Student: The target is the uncharacterized HTH-type transcriptional regulator R00410 from Rhizobium meliloti: MIENKKKPNPIDIHVGSRIRLRRTMLGMSQEKLGESLGITFQQIQKYEKGTNRVGASRLQNISQILNVPVSFFFEDAPGDGGGTGPGMAEASSSNYVVDFLSSSEGLQLNRAFVKISDPKVRRKLVDLVKALAAEAESE

The starting binder is a nanobody: EVQLVESGGGLVQPGRSLTLSCAASGSITEDNIMGWYRQAPGKQRELVAAIFRRASIYADSVKGRFTISRDNAKNSIYLQMNSLRPEDTALYYCARAKDDDGSAFYWGQGTQVTVSS

A model of the two together, with the target as the first chain:
Amino acid sequence: MIENKKKPNPIDIHVGSRIRLRRTMLGMSQEKLGESLGITFQQIQKYEKGTNRVGASRLQNISQILNVPVSFFFEDAPGDGGGTGPGMAEASSSNYVVDFLSSSEGLQLNRAFVKISDPKVRRKLVDLVKALAAEAESE
Amino acid sequence: EVQLVESGGGLVQPGRSLTLSCAASGSITEDNIMGWYRQAPGKQRELVAAIFRRASIYADSVKGRFTISRDNAKNSIYLQMNSLRPEDTALYYCARAKDDDGSAFYWGQGTQVTVSS
């Protein structure tokens, strides 16, 4: 396989950083993690630096070895929450959005919302939810 | 060769705040794992918080109350401790991983934090 060296994606850098932090907190060496995955410690180093993307199945295996859910590697990731507008405020608030999206209510709401194809109707629903939220805060 | 000096400890009442500082005599970069550990009498040294690049991790017992930060220009890390509890009483150590493997650390001498009425 010809390796293509590209500028690392910020998400891959973040995931790699959290892998290194968690592995280090467990007292696990890069070589030990590589052995558990059937790869070299040099590949672990590349994952941790973000220069090699961790595939979804590999990330699931890493999460099991490091005893965390896969979502752990995406906590506080750059760009979650859209990455538009005032990014710092939206980025700092995205954790509660991820929690809601993972909940039963969040999943059910999203499943229903995606069935609405008309963007005008979608916009009106968003406006309604914002209005209701604003009234709840004023009580 | 890397010396870590903690400061900012002291005696405080429950519910108050403290900021710990750790100055490194050697160079530090974003590619170094640095952290805060603590050891209460009769207990093992435990992780409080660690930072690597923009990522940070916290012990469950301090999440939401403590914040780690780093200032590479000053070769320093900080621990903001809010809503302190008597259980936070410990000797707090600054630590830096010696290599990418994270199996060995440089340690400071520690700074005492005592939370008591």
């Amino acid at each position: 396989m010809i390796e293509n060296k590209k500028k690392p994606n910020p998400i891959d850098i973040h995931v790699g950083s959290r892998i290194r932090l968690r592995r280090t907190m467990l007292g696990m060496s890069q070589e030990k993690l590589g052995e558990s995955l059937g790869i070299t410690f040099q590949q672990i180093q590349k994952y941790e630096k973000g220069t090699n993307r961790v595939g979804a199945s590999r990330l699931q295996n890493i999460s099991q070895i490091l005893n965390v859910p896969v979502s752990f590697f995406f906590e506080d990731a750059p760009g979650d929450g859209g990455g538009t507008g005032p990014g710092m405020a939206e980025a700092s608030s995205s954790n509660y959005v991820v929690d809601f999206l993972s909940s039963s209510e969040g999943l059910q709401l999203n499943r229903a919302f995606v069935k609405i194809s008309d963007p005008k109707v979608r916009r009106k629903l968003v406006d309604l939810v914002k209005a209701l939220a604003a009234e709840a805060e004023s009580e | 060769e890397v010396q870590l000096v903690e400061s900012g400890g002291g005696l405080v009442q429950p519910g108050r705040s403290l900021t710990l500082s750790c100055a490194a005599s050697g160079s530090i970069t974003e590619d170094n794992i640095m952290g805060w550990y603590r050891q209460a009498p009769g207990k093992q040294r435990e992780l409080v918080a660690a930072i690597f690049r923009r990522a940070s991790i916290y012990a469950d017992s301090v999440k939401g109350r403590f914040t780690i930060s780093r200032d590479n220009a000053k070769n320093s890390i900080y621990l903001q401790m809010n809503s302190l509890r008597p259980e936070d009483t410990a000797l707090y150590y600054c630590a830096r991983a010696k290599d990418d493997d994270g199996s060995a650390f440089y340690w400071g001498q520690g700074t005492q934090v005592t939370v008591s009425s």

Where do they meet?

Tutor: Mainly along the target's helix from S17 to M25 and the loop after it. Numbering is sequential along each chain, without an antibody scheme. The binder's I33 in CDR1 and F52 and I57 in CDR2 pack along that helix. In CDR3, D100 forms a salt bridge with target R20, and D101 reaches target R23, S29 and Q30. Every structure and binding outcome here is computed rather than measured.

Student: In the first trial, is binding preserved with the binder edits I57→K/D101→L/G102→Q?

Tutor: No, it's predicted to be reduced. I57 normally rests against target L21, M25 and F72, while D101 hydrogen-bonds to the target's Q30 backbone, which a leucine side chain cannot do. The variant has no reliable pose, so the cause stays open.

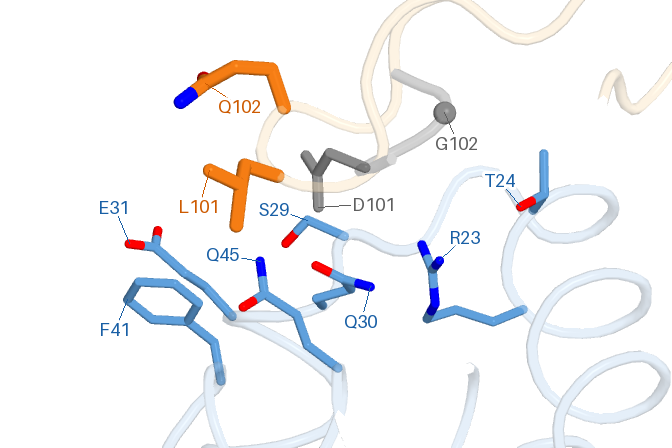
D101→L/G102→Q near target R23, S29 and Q30, with old side chains gray, new ones orange and target residues blue. Each close-up shows one of several predicted models, with close polar atoms joined by dashes; only those that persist from model to model count as bonds in the text.

Student: Compared with the current lead, still the start, does D31→E/F105→L improve binding?

Tutor: No, predicted binding is on a par. D31 only grazes target R20, F105 lies against target T24, and neither replacement holds a steady contact. CDR3 loses hydrogen bonds to target R23 and Q30, but its S103 gains packing on target S29, perhaps compensating.

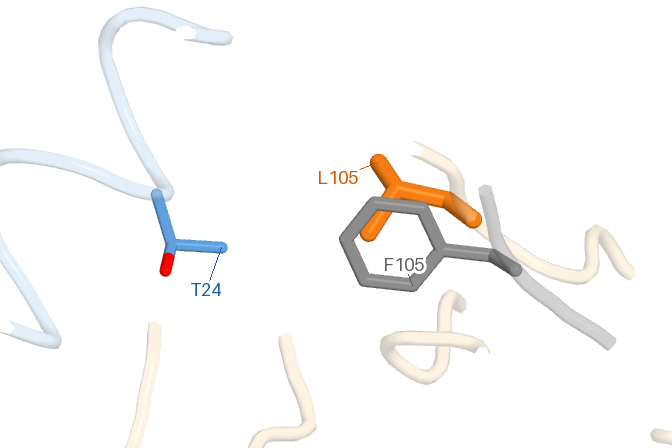
F105→L beside target T24.

Student: What happens to binding with D31→Y/R53→Y/F105→Y?

Tutor: It likely goes down. The edits replace R53, which hydrogen-bonds to the target's K49 backbone, and add bulk near target R20 and T24. The variant cannot be placed with confidence, so contacts don't explain the decline.

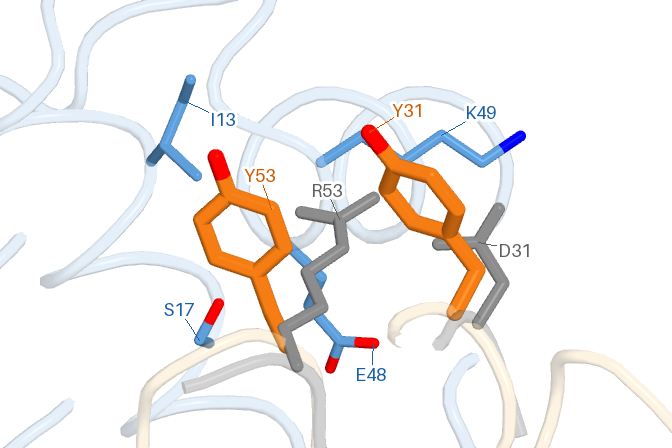
R53→Y/D31→Y with target I13, S17, E48 and K49.

Student: Choose one label for I51→F/F52→D: beneficial, detrimental or neutral.

Tutor: Neutral, as predicted, so the start stays. Either residue at binder position 51 just brushes target L21. D52 keeps the phenylalanine's contacts with target S17, R20 and L21 and adds a salt bridge to R20. That may offset packing lost as the pose shifts, including binder A50 on target M25.

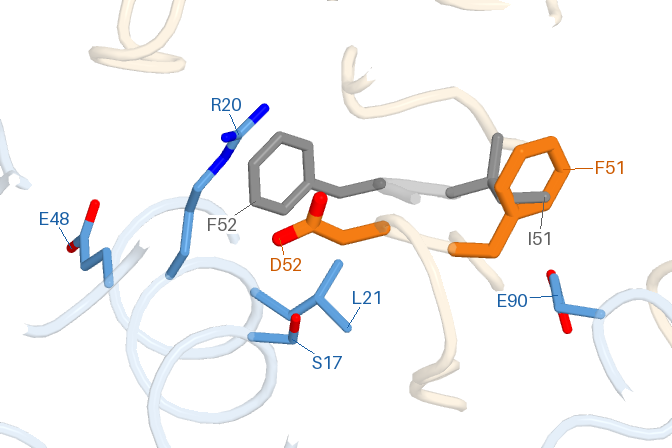
F52→D/I51→F with target S17, R20 and L21.

Student: Is A50→W/D101→T/G102→H going to bind worse?

Tutor: Yes, far worse in the prediction. A50 sits against target M25 and G102 skims target T24, so larger side chains may not fit. With no dependable pose and D101 also changed, that is only a guess.

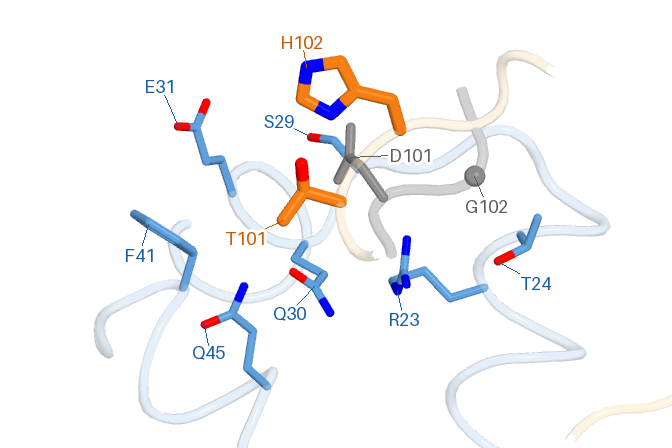
D101→T/G102→H near target R23, T24, S29 and Q30.

Student: Any binding benefit from I57→A/D101→Y?

Tutor: Yes, a predicted benefit, and this becomes the current lead. Y101 keeps the backbone hydrogen bond to target R23, bonds backbone to backbone with target Q30, and packs against that glutamine. A57 gives up target L21 but retains M25 and F72. Binder R54 settles onto target H14 and P78, and binder A55 onto target R18. The tyrosine's broad ring plausibly helps, though neither edit is tried alone.

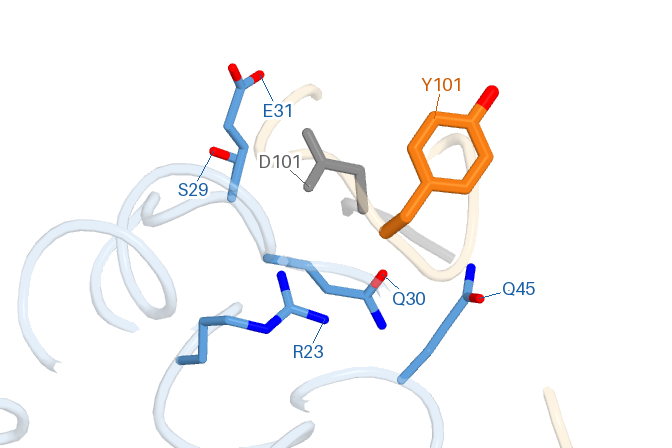
D101→Y with target R23, S29 and Q30.

Student: Is binding preserved when D31→E/A55→E/A57→E is added?

Tutor: Preserved and improved, by prediction, so all three carry forward. E57 forms a salt bridge with target R22 while still touching F72, suggesting that this partly hydrophobic patch welcomes an acid. E55 spreads over target H14, S17 and R18, and binder E31 has no lasting contact. Meanwhile, binder R54 loses target H14, and binder S103 loses its hydrogen bond to target G27.

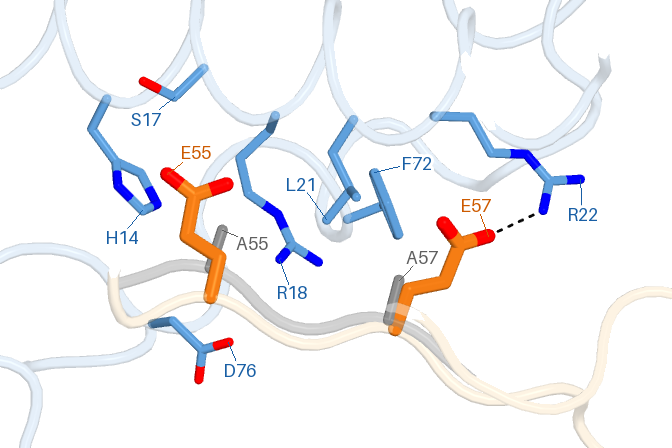
A55→E/A57→E with target H14, R18, R22 and F72.

Student: Against the current lead, does E55→A improve binding?

Tutor: Yes, predicted binding improves, making this the current lead. Alanine touches only target R18, but binder R54 regains target H14 and binder S103 regains its bond to the target's G27 backbone. The glutamate may have been crowding R54 out. This single edit also implies that the previous gain comes from the other edits, most plausibly E57.

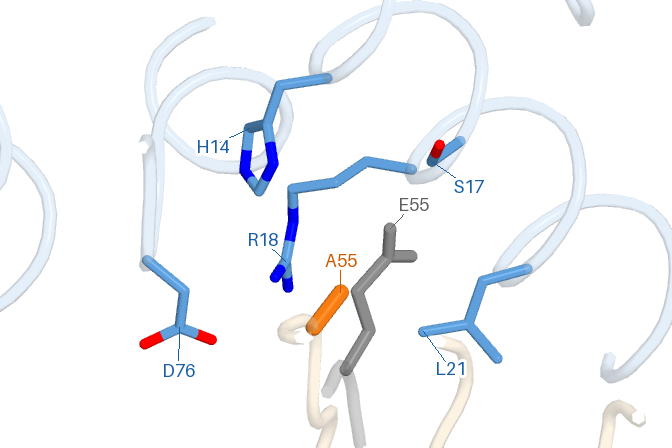
E55→A beside target H14, S17 and R18.

Student: What happens to binding with E57→I/S103→L?

Tutor: It likely goes down sharply. I57 packs against target L21, M25 and F72 but cannot pair with R22. L103 still lies on target G27 and M28 but lacks serine's hydroxyl for bonding to the G27 backbone. Both edits trade a polar interaction for hydrophobic surface, and either could be responsible.

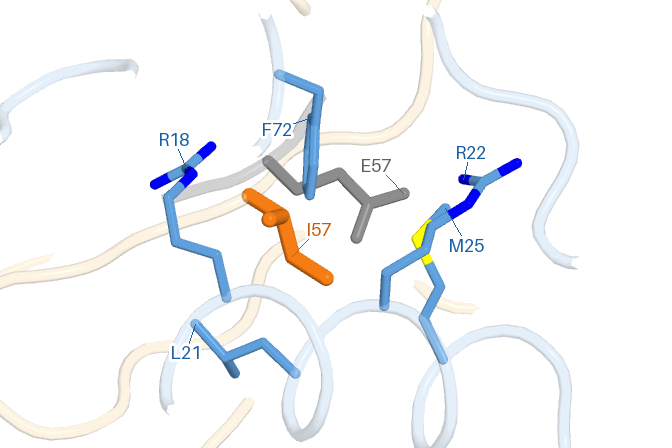
E57→I with target L21, R22, M25 and F72.

Student: Is G35→S/A55→Y beneficial, detrimental or neutral?

Tutor: Strongly detrimental, as modelled. S35 presses on target M25, while binder Y37 loses its packing there. Y55 covers target H14, S17 and R18, while binder R54 loses target H14 and P78. As with E55, a larger residue seems to take a neighbour's place.

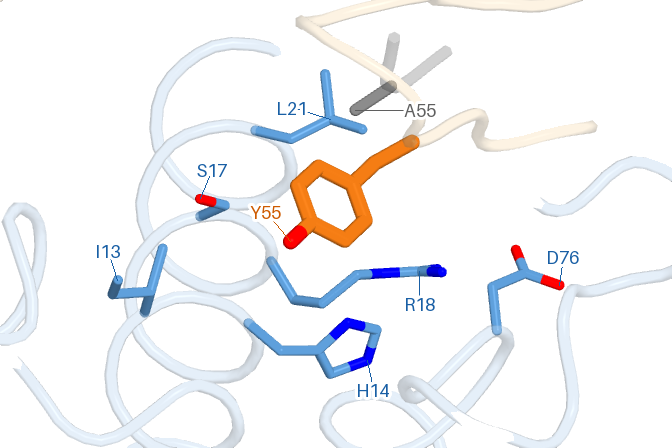
A55→Y beside target H14, S17 and R18.

Student: Will D100→E/S103→Y bind worse?

Tutor: Yes, it's expected to be worse. E100 keeps the backbone bond to target R23 but loses both packing and the salt bridge with R20, so side-chain length may matter as well as charge. Y103 extends its packing to target S29 but forfeits the hydrogen bond to G27.

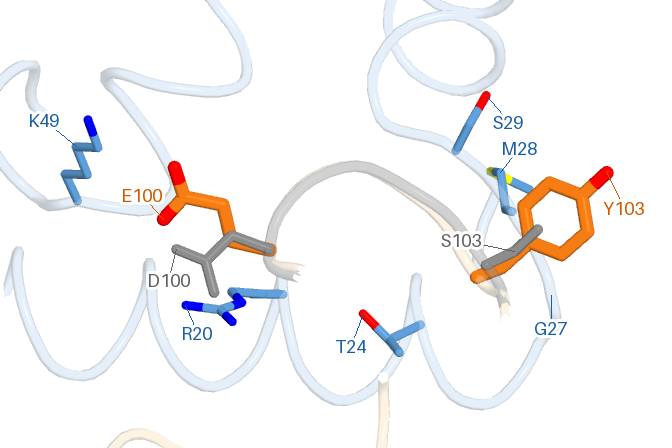
D100→E/S103→Y near target R20, G27 and S29, with the old binder laid onto the new pose.

Student: Any benefit from A50→F/R54→Y?

Tutor: None. It's a large predicted liability. F50 still meets target M25, but binder Y37 no longer packs there. Y54 keeps target H14 and P78 and hydrogen-bonds to H14 and S94, yet the bonds from binder positions 54 and 56 to target D76 disappear. The new contacts apparently don't repay those losses.

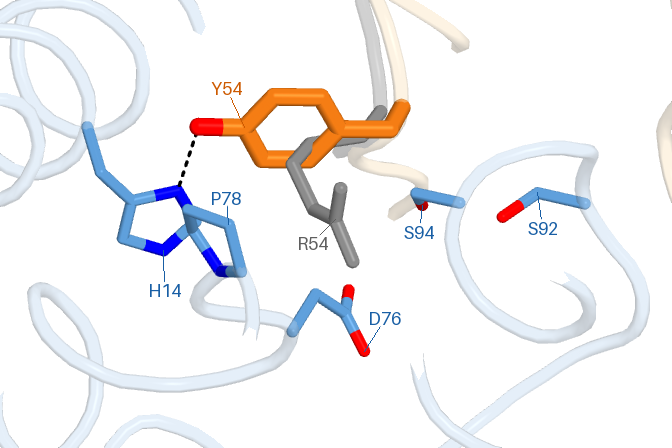
R54→Y near target H14, D76, P78 and S94, with the old binder laid onto the new pose.

Student: Is binding preserved with R54→Y/S103→G?

Tutor: No, it's predicted to be reduced. Here Y54 leaves target H14 and P78 and hardly reaches D76. G103, lacking a side chain, loses the hydrogen bond and packing at target G27 and M28. Both binder loops appear to loosen their hold.

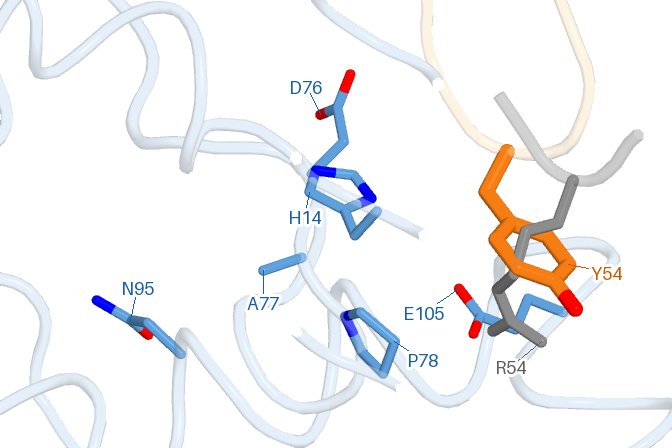
R54→Y with target H14, D76 and P78.

Student: Does I33→V/F52→L/F105→L improve on the current lead?

Tutor: No, computed binding declines. V33 falls short of target L21, and L105 only skims target T24 and M25, although L52 keeps the phenylalanine's partners. Binder Y101 also loses its bond to target R23. Smaller side chains probably cover the helix less snugly.

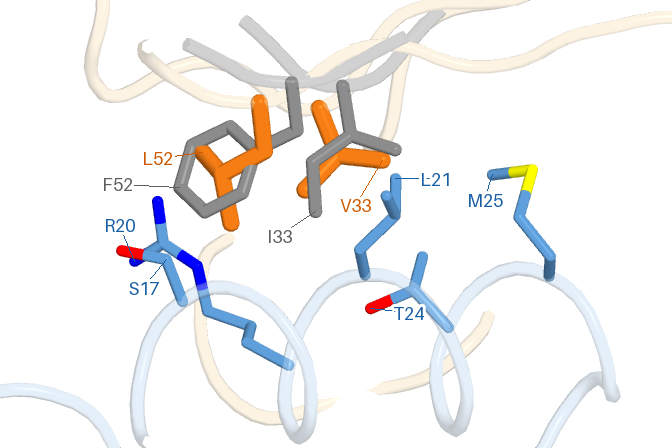
I33→V/F52→L along target S17, R20, L21 and T24.

Student: What happens with R54→D/Y101→R/G102→F?

Tutor: Binding likely falls a long way. D54 loses the arginine's hold on target H14, D76 and P78. R101 gains a salt bridge with the target's E31 and packing on its F41, but stops packing against Q30. Neither R101 nor F102 keeps its backbone bond to target R23, perhaps because the loop needs glycine's flexibility.

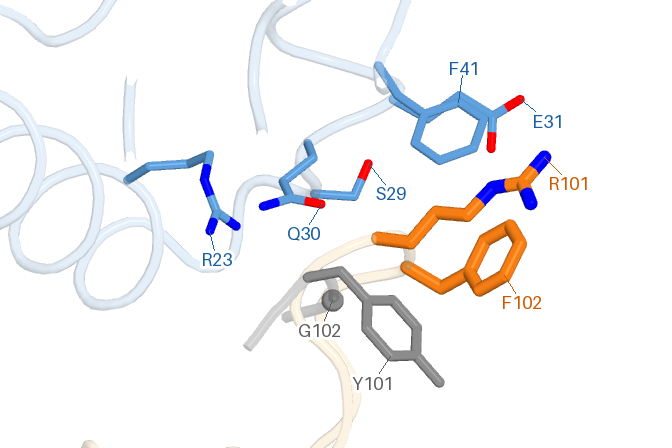
Y101→R/G102→F with target R23, Q30, E31 and F41.

Student: Which label fits F52→L/Y101→D: beneficial, detrimental or neutral?

Tutor: Detrimental, by a wide predicted margin. L52 again keeps target S17, R20 and L21. D101 gains a salt bridge with target R23 but gives up packing on Q30, and binder Y37 loses target M25. This fits a useful role for tyrosine, though L52 may share the blame.

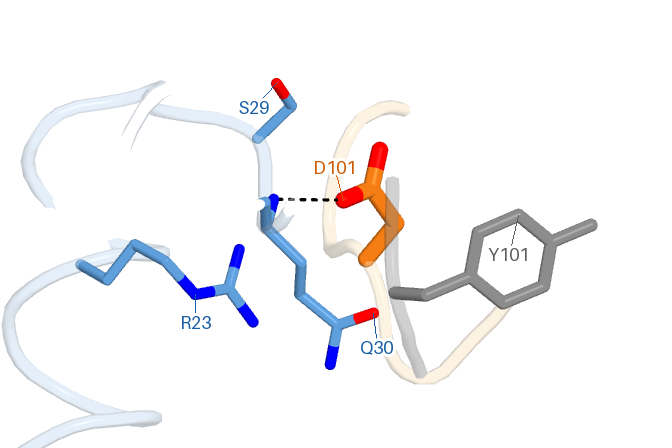
Y101→D with target R23, S29 and Q30.

Student: Is S56→Y/Y101→L going to bind worse?

Tutor: Yes, worse, as modelled. Y56 keeps the bonds to target R18 and D76, which use its backbone. L101 retains the backbone bond with target Q30, but packs on Q45 instead and loses R23. The contacts point toward position 101 without isolating it.

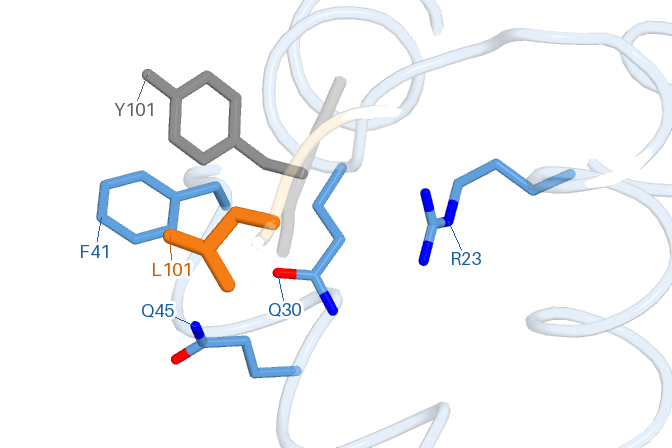
Y101→L with target R23, Q30 and Q45.

Student: Which design comes out best overall?

Tutor: The one carrying D31→E/I57→E/D101→Y, predicted to bind far better than the start, with a confidently modelled interface: EVQLVESGGGLVQPGRSLTLSCAASGSITEENIMGWYRQAPGKQRELVAAIFRRASEYADSVKGRFTISRDNAKNSIYLQMNSLRPEDTALYYCARAKDDYGSAFYWGQGTQVTVSS

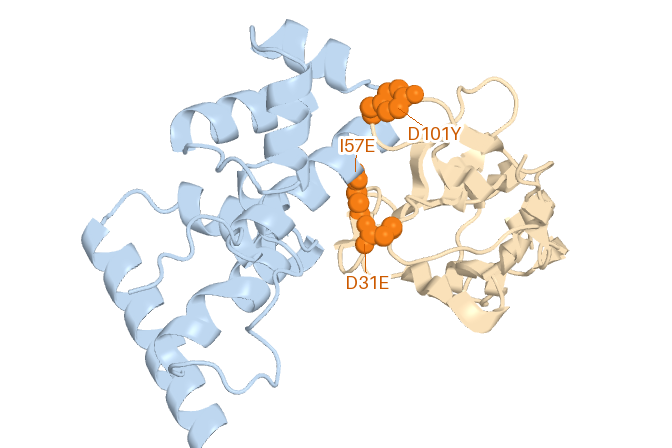
The whole final complex, with the target pale blue, the binder pale orange and side chains that differ from the start as orange spheres.

Student: So what does this target want from a binder?

Tutor: The predictions favor hydrophobic cover for its helix, flanked by well-placed acids. Binder I33, Y37, L47, A50, F52 and F105 cover the face around target L21, T24 and M25, although aspartate at 52 is tolerated alongside I51→F. Glutamate at binder position 57 pairs with target R22, and aspartate at 100 with target R20.

At the edges, they favor binder R54 against target H14, D76 and P78, binder Y101 against target Q30, glycine at 102, and the small hydroxyl of binder S103 for the target's G27 backbone.

They disfavor enlarging binder A55. From combined edits, and so less certainly, they also disfavor bulk at binder positions 50 and 102, shrinking several helix-facing side chains together, and trading the polar contacts at 57 and 103 for hydrophobic ones.